Student: The target is ribosomal RNA large subunit methyltransferase H from Citrifermentans bemidjiense. Its sequence is: MRLKLLWVGKTQESWVRTGIEEYAGRIRRYLPLEILEAREEKGAQAAAMRERECERLAKLIPKGGRLVLLDERGEAMTSPELASFLSKNRDQGTQDLVFAIGGAYGFTDQFRSQAFKSISLSRMTLTHQMVRVFLLEQIYRGFTIINCEPYHHE

The starting design is a 67-residue minibinder: SRRELIELLAPLLNMYMNREKLSEKDQARFLEQVALLHKMSKGEMTAADKALYQKNRADIVKNFTPQ

Modelled complex:
Amino acid sequence: MRLKLLWVGKTQESWVRTGIEEYAGRIRRYLPLEILEAREEKGAQAAAMRERECERLAKLIPKGGRLVLLDERGEAMTSPELASFLSKNRDQGTQDLVFAIGGAYGFTDQFRSQAFKSISLSRMTLTHQMVRVFLLEQIYRGFTIINCEPYHHE
Amino acid sequence: SRRELIELLAPLLNMYMNREKLSEKDQARFLEQVALLHKMSKGEMTAADKALYQKNRADIVKNFTPQ
Repeated sequence: MRLKLLWVGKTQESWVRTGIEEYAGRIRRYLPLEILEAREEKGAQAAAMRERECERLAKLIPKGGRLVLLDERGEAMTSPELASFLSKNRDQGTQDLVFAIGGAYGFTDQFRSQAFKSISLSRMTLTHQMVRVFLLEQIYRGFTIINCEPYHHE
Repeated sequence: SRRELIELLAPLLNMYMNREKLSEKDQARFLEQVALLHKMSKGEMTAADKALYQKNRADIVKNFTPQ
């Protein structure tokens, strides 16, 4: 199984970028991980920008890939539940498990309809960039649970 | 430093994931630390901000590091 993380726009906050690099490096010890950034739309109406950003994200999803959306309205998962979800997909032979984080304009209904699952990290409002590093931390934590390994705090 | 930042991230997320159990004081400390991280990314931290960041970091790491 290969993990792909998709999001819209560059990571601009240095602490977020540092956390992404660290957790991505840890995750790659367990399985292949690719992080892909779709170009952010500018200078148009919100609905048009949302549609174009979703079209770009869709092009980054491999054929037969299982799409998981990060969405405030999605299913809340505990860390053990996320670990079970990752393990189940790996054991079922899922080739590509794809997590997508929307831009400021969110997702179109058409894009949401392609999702295998939608999950929520929290009801508390986070910036789109904070969601990136926290998703990666939760995936890393999930693999420490799967493999019965200690969590590395430093 | 990088090490100090990485040591903060897991306990910071642990506070977020357990937000319903946080005291009002700890919720305020979480939001304050996120705001200070944002200032740090912009290079806009004052000396007072740096002192507060380190004080909050020590408390968060001590009390919210996952086991």

Where does it sit on the target?

Tutor: Two binder helices cover a site that includes the target's hydrophobic W15, Y23, M124 and F134, along with its acidic E13, E22 and E154. A binder loop reaches target H153. All structures and outcomes here are computed predictions, untested by experiment. Each variant is compared with its parent, the best design so far.

Student: Do L to F at position 5 and N to D at position 14 make a better or a worse binder?

Tutor: A far worse one, by prediction. In the first helix, L5 rests against target W15 and T18, while N14 only grazes target R141. The variant cannot be placed reliably, so its contacts offer no explanation, and neither mutation can be singled out.

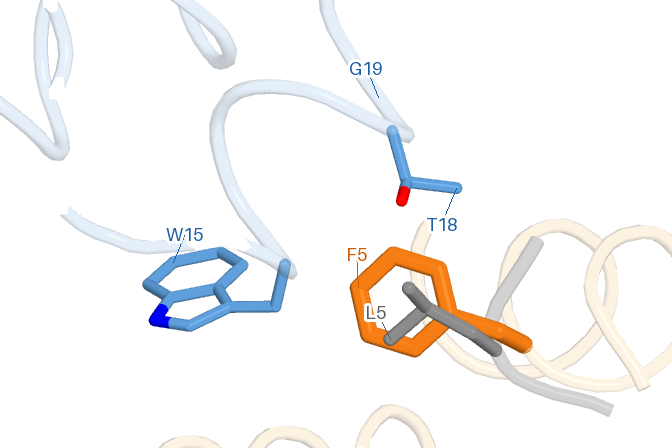
L to F at position 5 near target W15, T18 and G19, with the old side chain gray, the new one orange and target residues blue. Throughout, dashed lines are the polar contacts of just the one model drawn; the description keeps to bonds found in a majority of the models.

Student: Would M to H at position 17 raise or lower binding?

Tutor: Neither; predicted binding is about the same. M17 brushes target M77, L121 and Q138. Histidine hydrogen-bonds to Q138 and the L121 backbone, but binder Y16 loses a bond to target S122, possibly offsetting that. The parent stays.

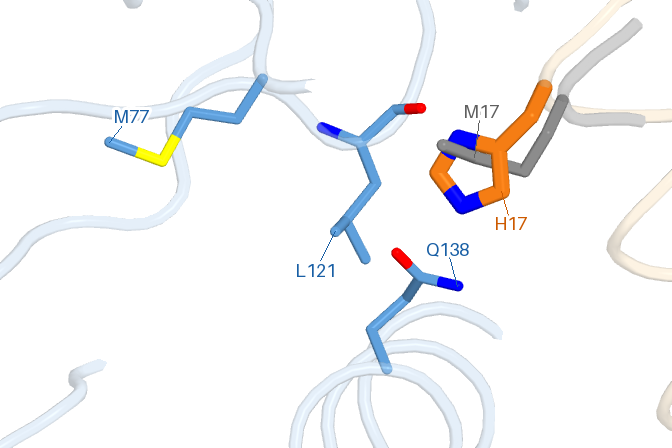
M to H at position 17, with target M77, L121 and Q138.

Student: Do A to Y at position 10 and L to W at position 13 improve the binder?

Tutor: No, it is predicted to be worse. A10 touches target Y151, while tyrosine reaches further, bonding to R26 and the H153 backbone. Tryptophan keeps leucine's contacts with target F134 and E137, loses Q138 and bonds to Y23. Two large rings may crowd this helix face despite the added bonds.

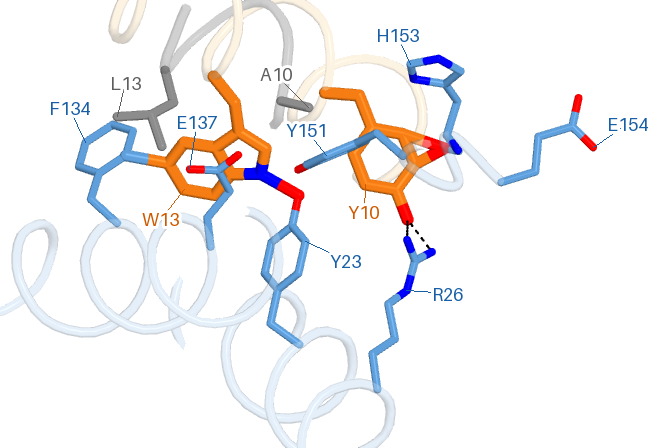
A to Y at position 10 and L to W at position 13, with target Y23, R26, F134 and Y151.

Student: Are I to L at position 6 and L to F at position 9 favourable?

Tutor: No, unfavourable in the model. Position 6 keeps target E22 but loses T18. F9 adds target G19 and V133 to leucine's W15 and Y23, while the second helix loses contacts with target E13 and S14. The extra bulk may shift the binder.

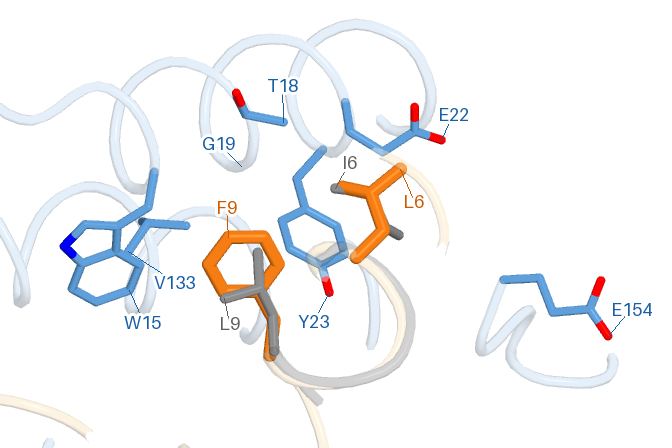
I to L at position 6 and L to F at position 9, with target W15, T18, E22 and Y23.

Student: Is the binder better or worse with M to V at position 17 and H to Q at position 38?

Tutor: Neither; it is predicted to stay comparable. Valine sits against target Q138, which methionine only skims. In the second helix, glutamine gives up histidine's hydrogen bond to target E13, suggesting that bond is dispensable. Neither mutation is kept.

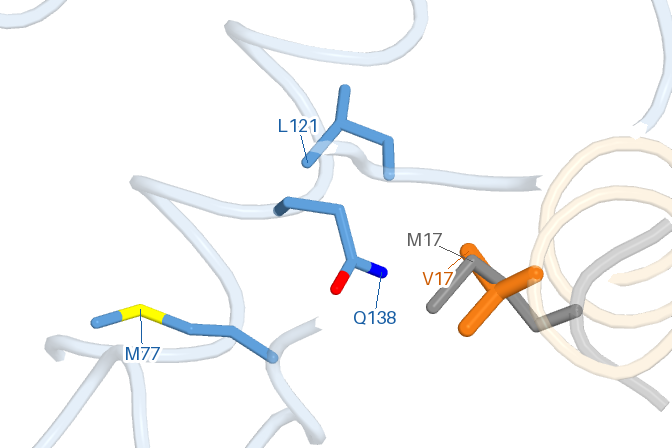
M to V at position 17, with target M77, L121 and Q138.

Student: Would I to T at position 6 and L to Y at position 37 raise or lower binding?

Tutor: Lower it sharply, the model predicts. I6 lies against target T18 and E22, and L37 against target W15. No dependable structure emerges for the variant, so disrupted packing at either spot is only a guess.

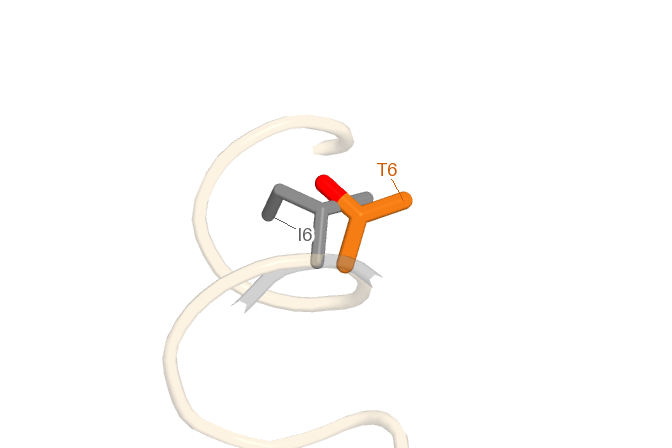
I to T at position 6, with the old binder laid onto the new pose and no target residue close enough to draw.

Student: Does S to D at position 41 make a better binder?

Tutor: No, it is predicted to be much the same. Like serine, aspartate touches target E13 and hydrogen-bonds to the side chain and backbone of S14. The starting design remains the parent.

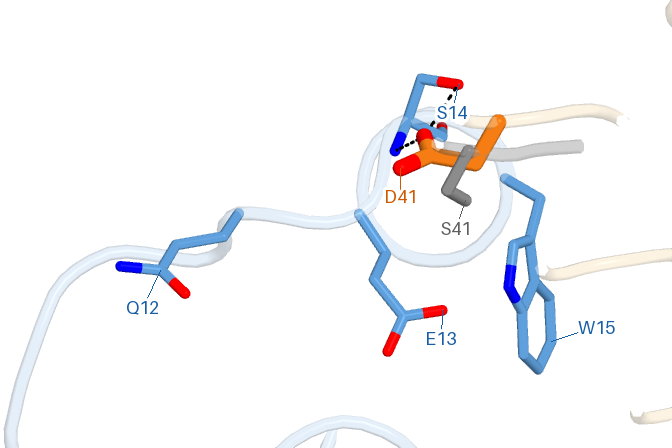
S to D at position 41, with target E13, S14 and W15.

Student: Are R to Y at position 19 and S to H at position 41 favourable?

Tutor: Yes, the prediction is favourable, and this becomes the parent. Tyrosine loses arginine's hydrogen bond to target S122 but stays against M124. Histidine keeps target E13 and the S14 backbone bond, losing the side-chain bond. An aromatic ring plausibly suits methionine, though this pair cannot separate the effects.

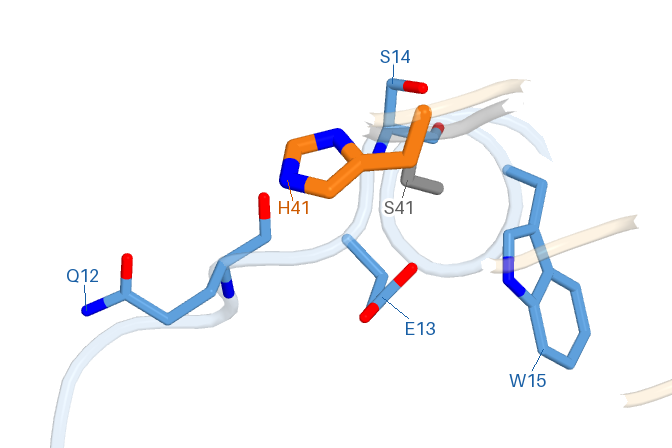
S to H at position 41, with target E13, S14 and W15.

Student: Does I to E at position 6 give a better or a worse binder?

Tutor: A far worse one, as modelled. In this parent, I6 touches target E22 and E154. The variant has no trustworthy pose, but a negative charge beside two glutamates would probably be repelled.

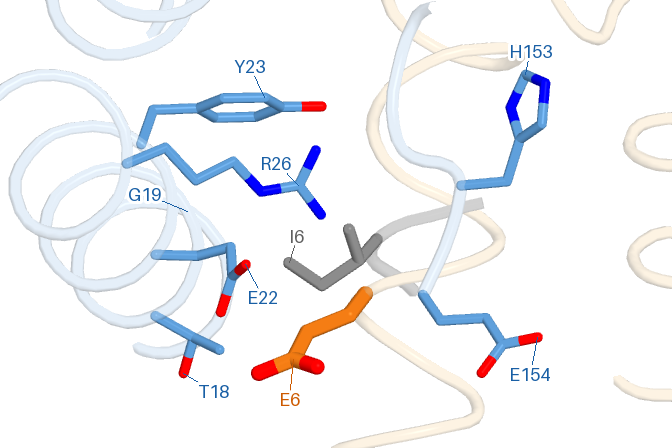
I to E at position 6, with target T18, E22 and E154.

Student: Would Y to F at position 19 and H to S at position 41 raise or lower binding?

Tutor: They are expected to raise it, and both carry forward. Phenylalanine keeps tyrosine's contact with target M124, and serine regains its side-chain bond to target S14. This parent differs from the start only by F19, so that residue accounts for the net gain.

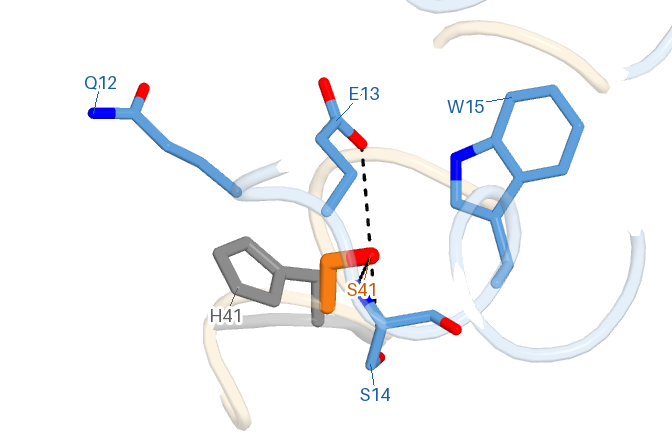
H to S at position 41, with target E13, S14 and W15.

Student: Do R to H at position 3 and I to N at position 6 improve the binder?

Tutor: No, it is predicted to be far worse. Histidine still touches target E154 but loses arginine's salt bridge. Asparagine bonds to target E22 but loses isoleucine's contact with E154. Either loss could matter.

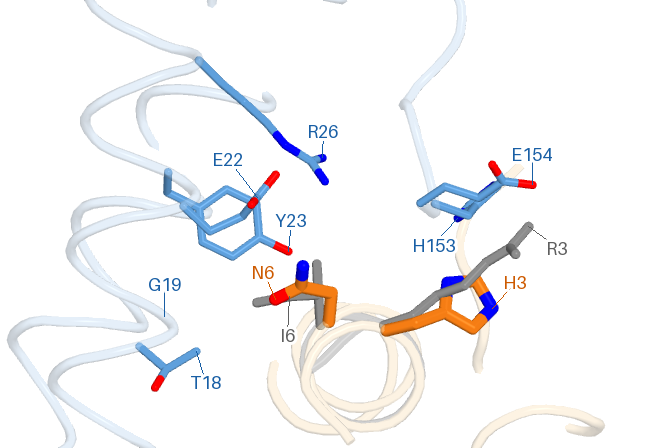
R to H at position 3 and I to N at position 6, with target E22 and E154.

Student: Is L to T at position 13 favourable?

Tutor: Yes, favourable by prediction, and it joins the parent. Threonine touches the same target residues as leucine: F134, E137 and Q138. Nearby, the binder's A10 backbone gains a bond to target R141, and binder M17 reaches target T78 and L121. A smaller side chain may let the helix settle better on this partly polar patch.

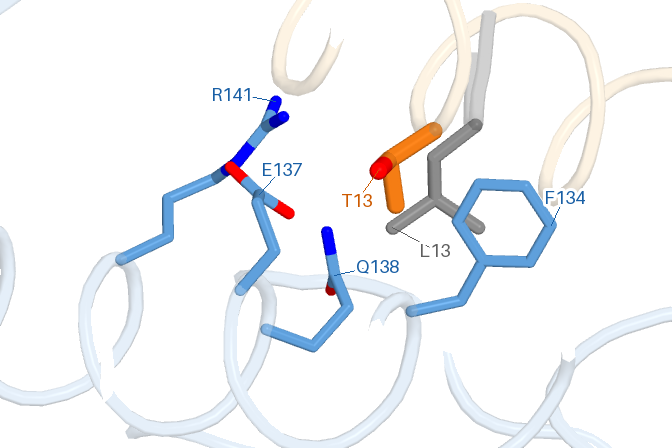
L to T at position 13, with target F134, E137, Q138 and R141.

Student: Is the binder better or worse with L to Y at position 12 and T to Q at position 65?

Tutor: Worse, in the model. Position 12 still meets target F134, and loop position 65 adds a hydrogen bond to its contact with target H153. Binder E20 loses its salt bridge to target R123, but the contacts do not clearly explain the decline.

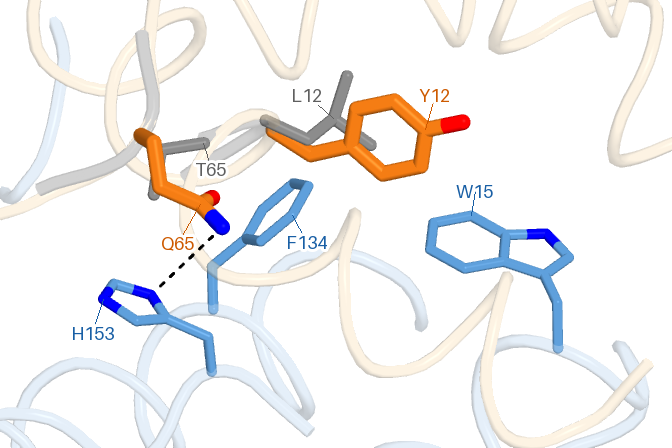
L to Y at position 12 and T to Q at position 65, with target W15, F134 and H153.

Student: Would Y to S at position 16 and S to N at position 41 raise or lower binding?

Tutor: Lower it, according to the prediction. Y16 spreads across target L121, S122, M124, L126 and F134, whereas serine only bonds to S122 and touches F134. N41 preserves the contacts of S41, so the missing ring is the likelier cause.

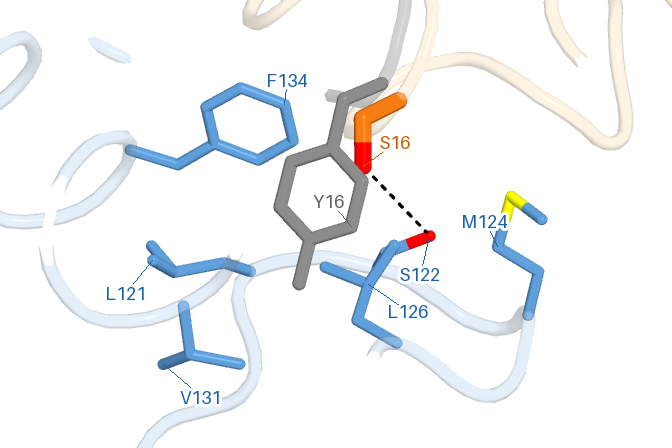
Y to S at position 16, with target L121, S122, M124, L126 and F134.

Student: Does E to W at position 20 make a better binder?

Tutor: No, the prediction is about the same, so the parent stays. Tryptophan lies against target R123 without glutamate's salt bridge, which suggests that the charge pair is not essential.

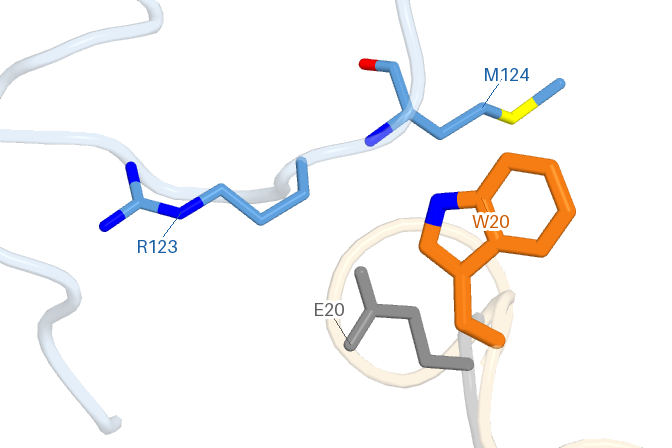
E to W at position 20, with target R123 and M124.

Student: Which design is best overall?

Tutor: The one with L to T at position 13 and R to F at position 19. It is predicted to be far better than the start, with a confidently modelled interface: SRRELIELLAPLTNMYMNFEKLSEKDQARFLEQVALLHKMSKGEMTAADKALYQKNRADIVKNFTPQ

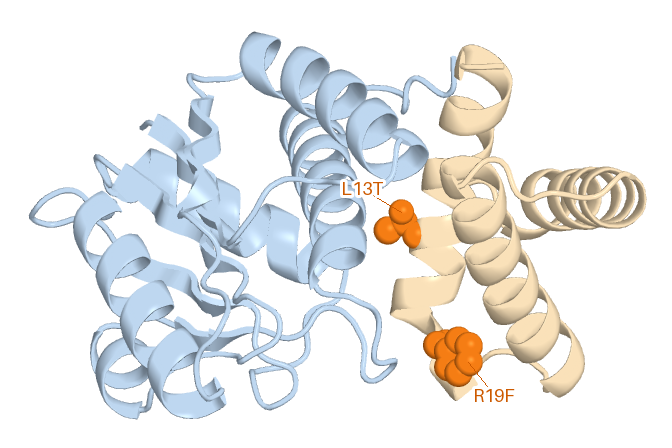
The final complex, with the target pale blue, the binder pale orange and side chains that differ from the start as orange spheres.

Student: What does this target want from a binder?

Tutor: The predictions favour a first helix with aliphatic L5, I6 and L9 along the target's W15-to-Y23 stretch, small A10 and T13 in the middle, and aromatic Y16 and F19 beside target M124. On the second helix, V34 and L37 cover target M130 and W15, while serine or aspartate at position 41 bonds to target S14. Binder positions 17 and 20 tolerate the changes tried.

The predictions argue against a negative charge at position 6. Paired mutations also suggest, less firmly, avoiding other polar residues there, large rings at positions 5, 9, 10, 12, 13 and 37, and loss of the ring at position 16. Fit appears to matter more than extra hydrogen bonds.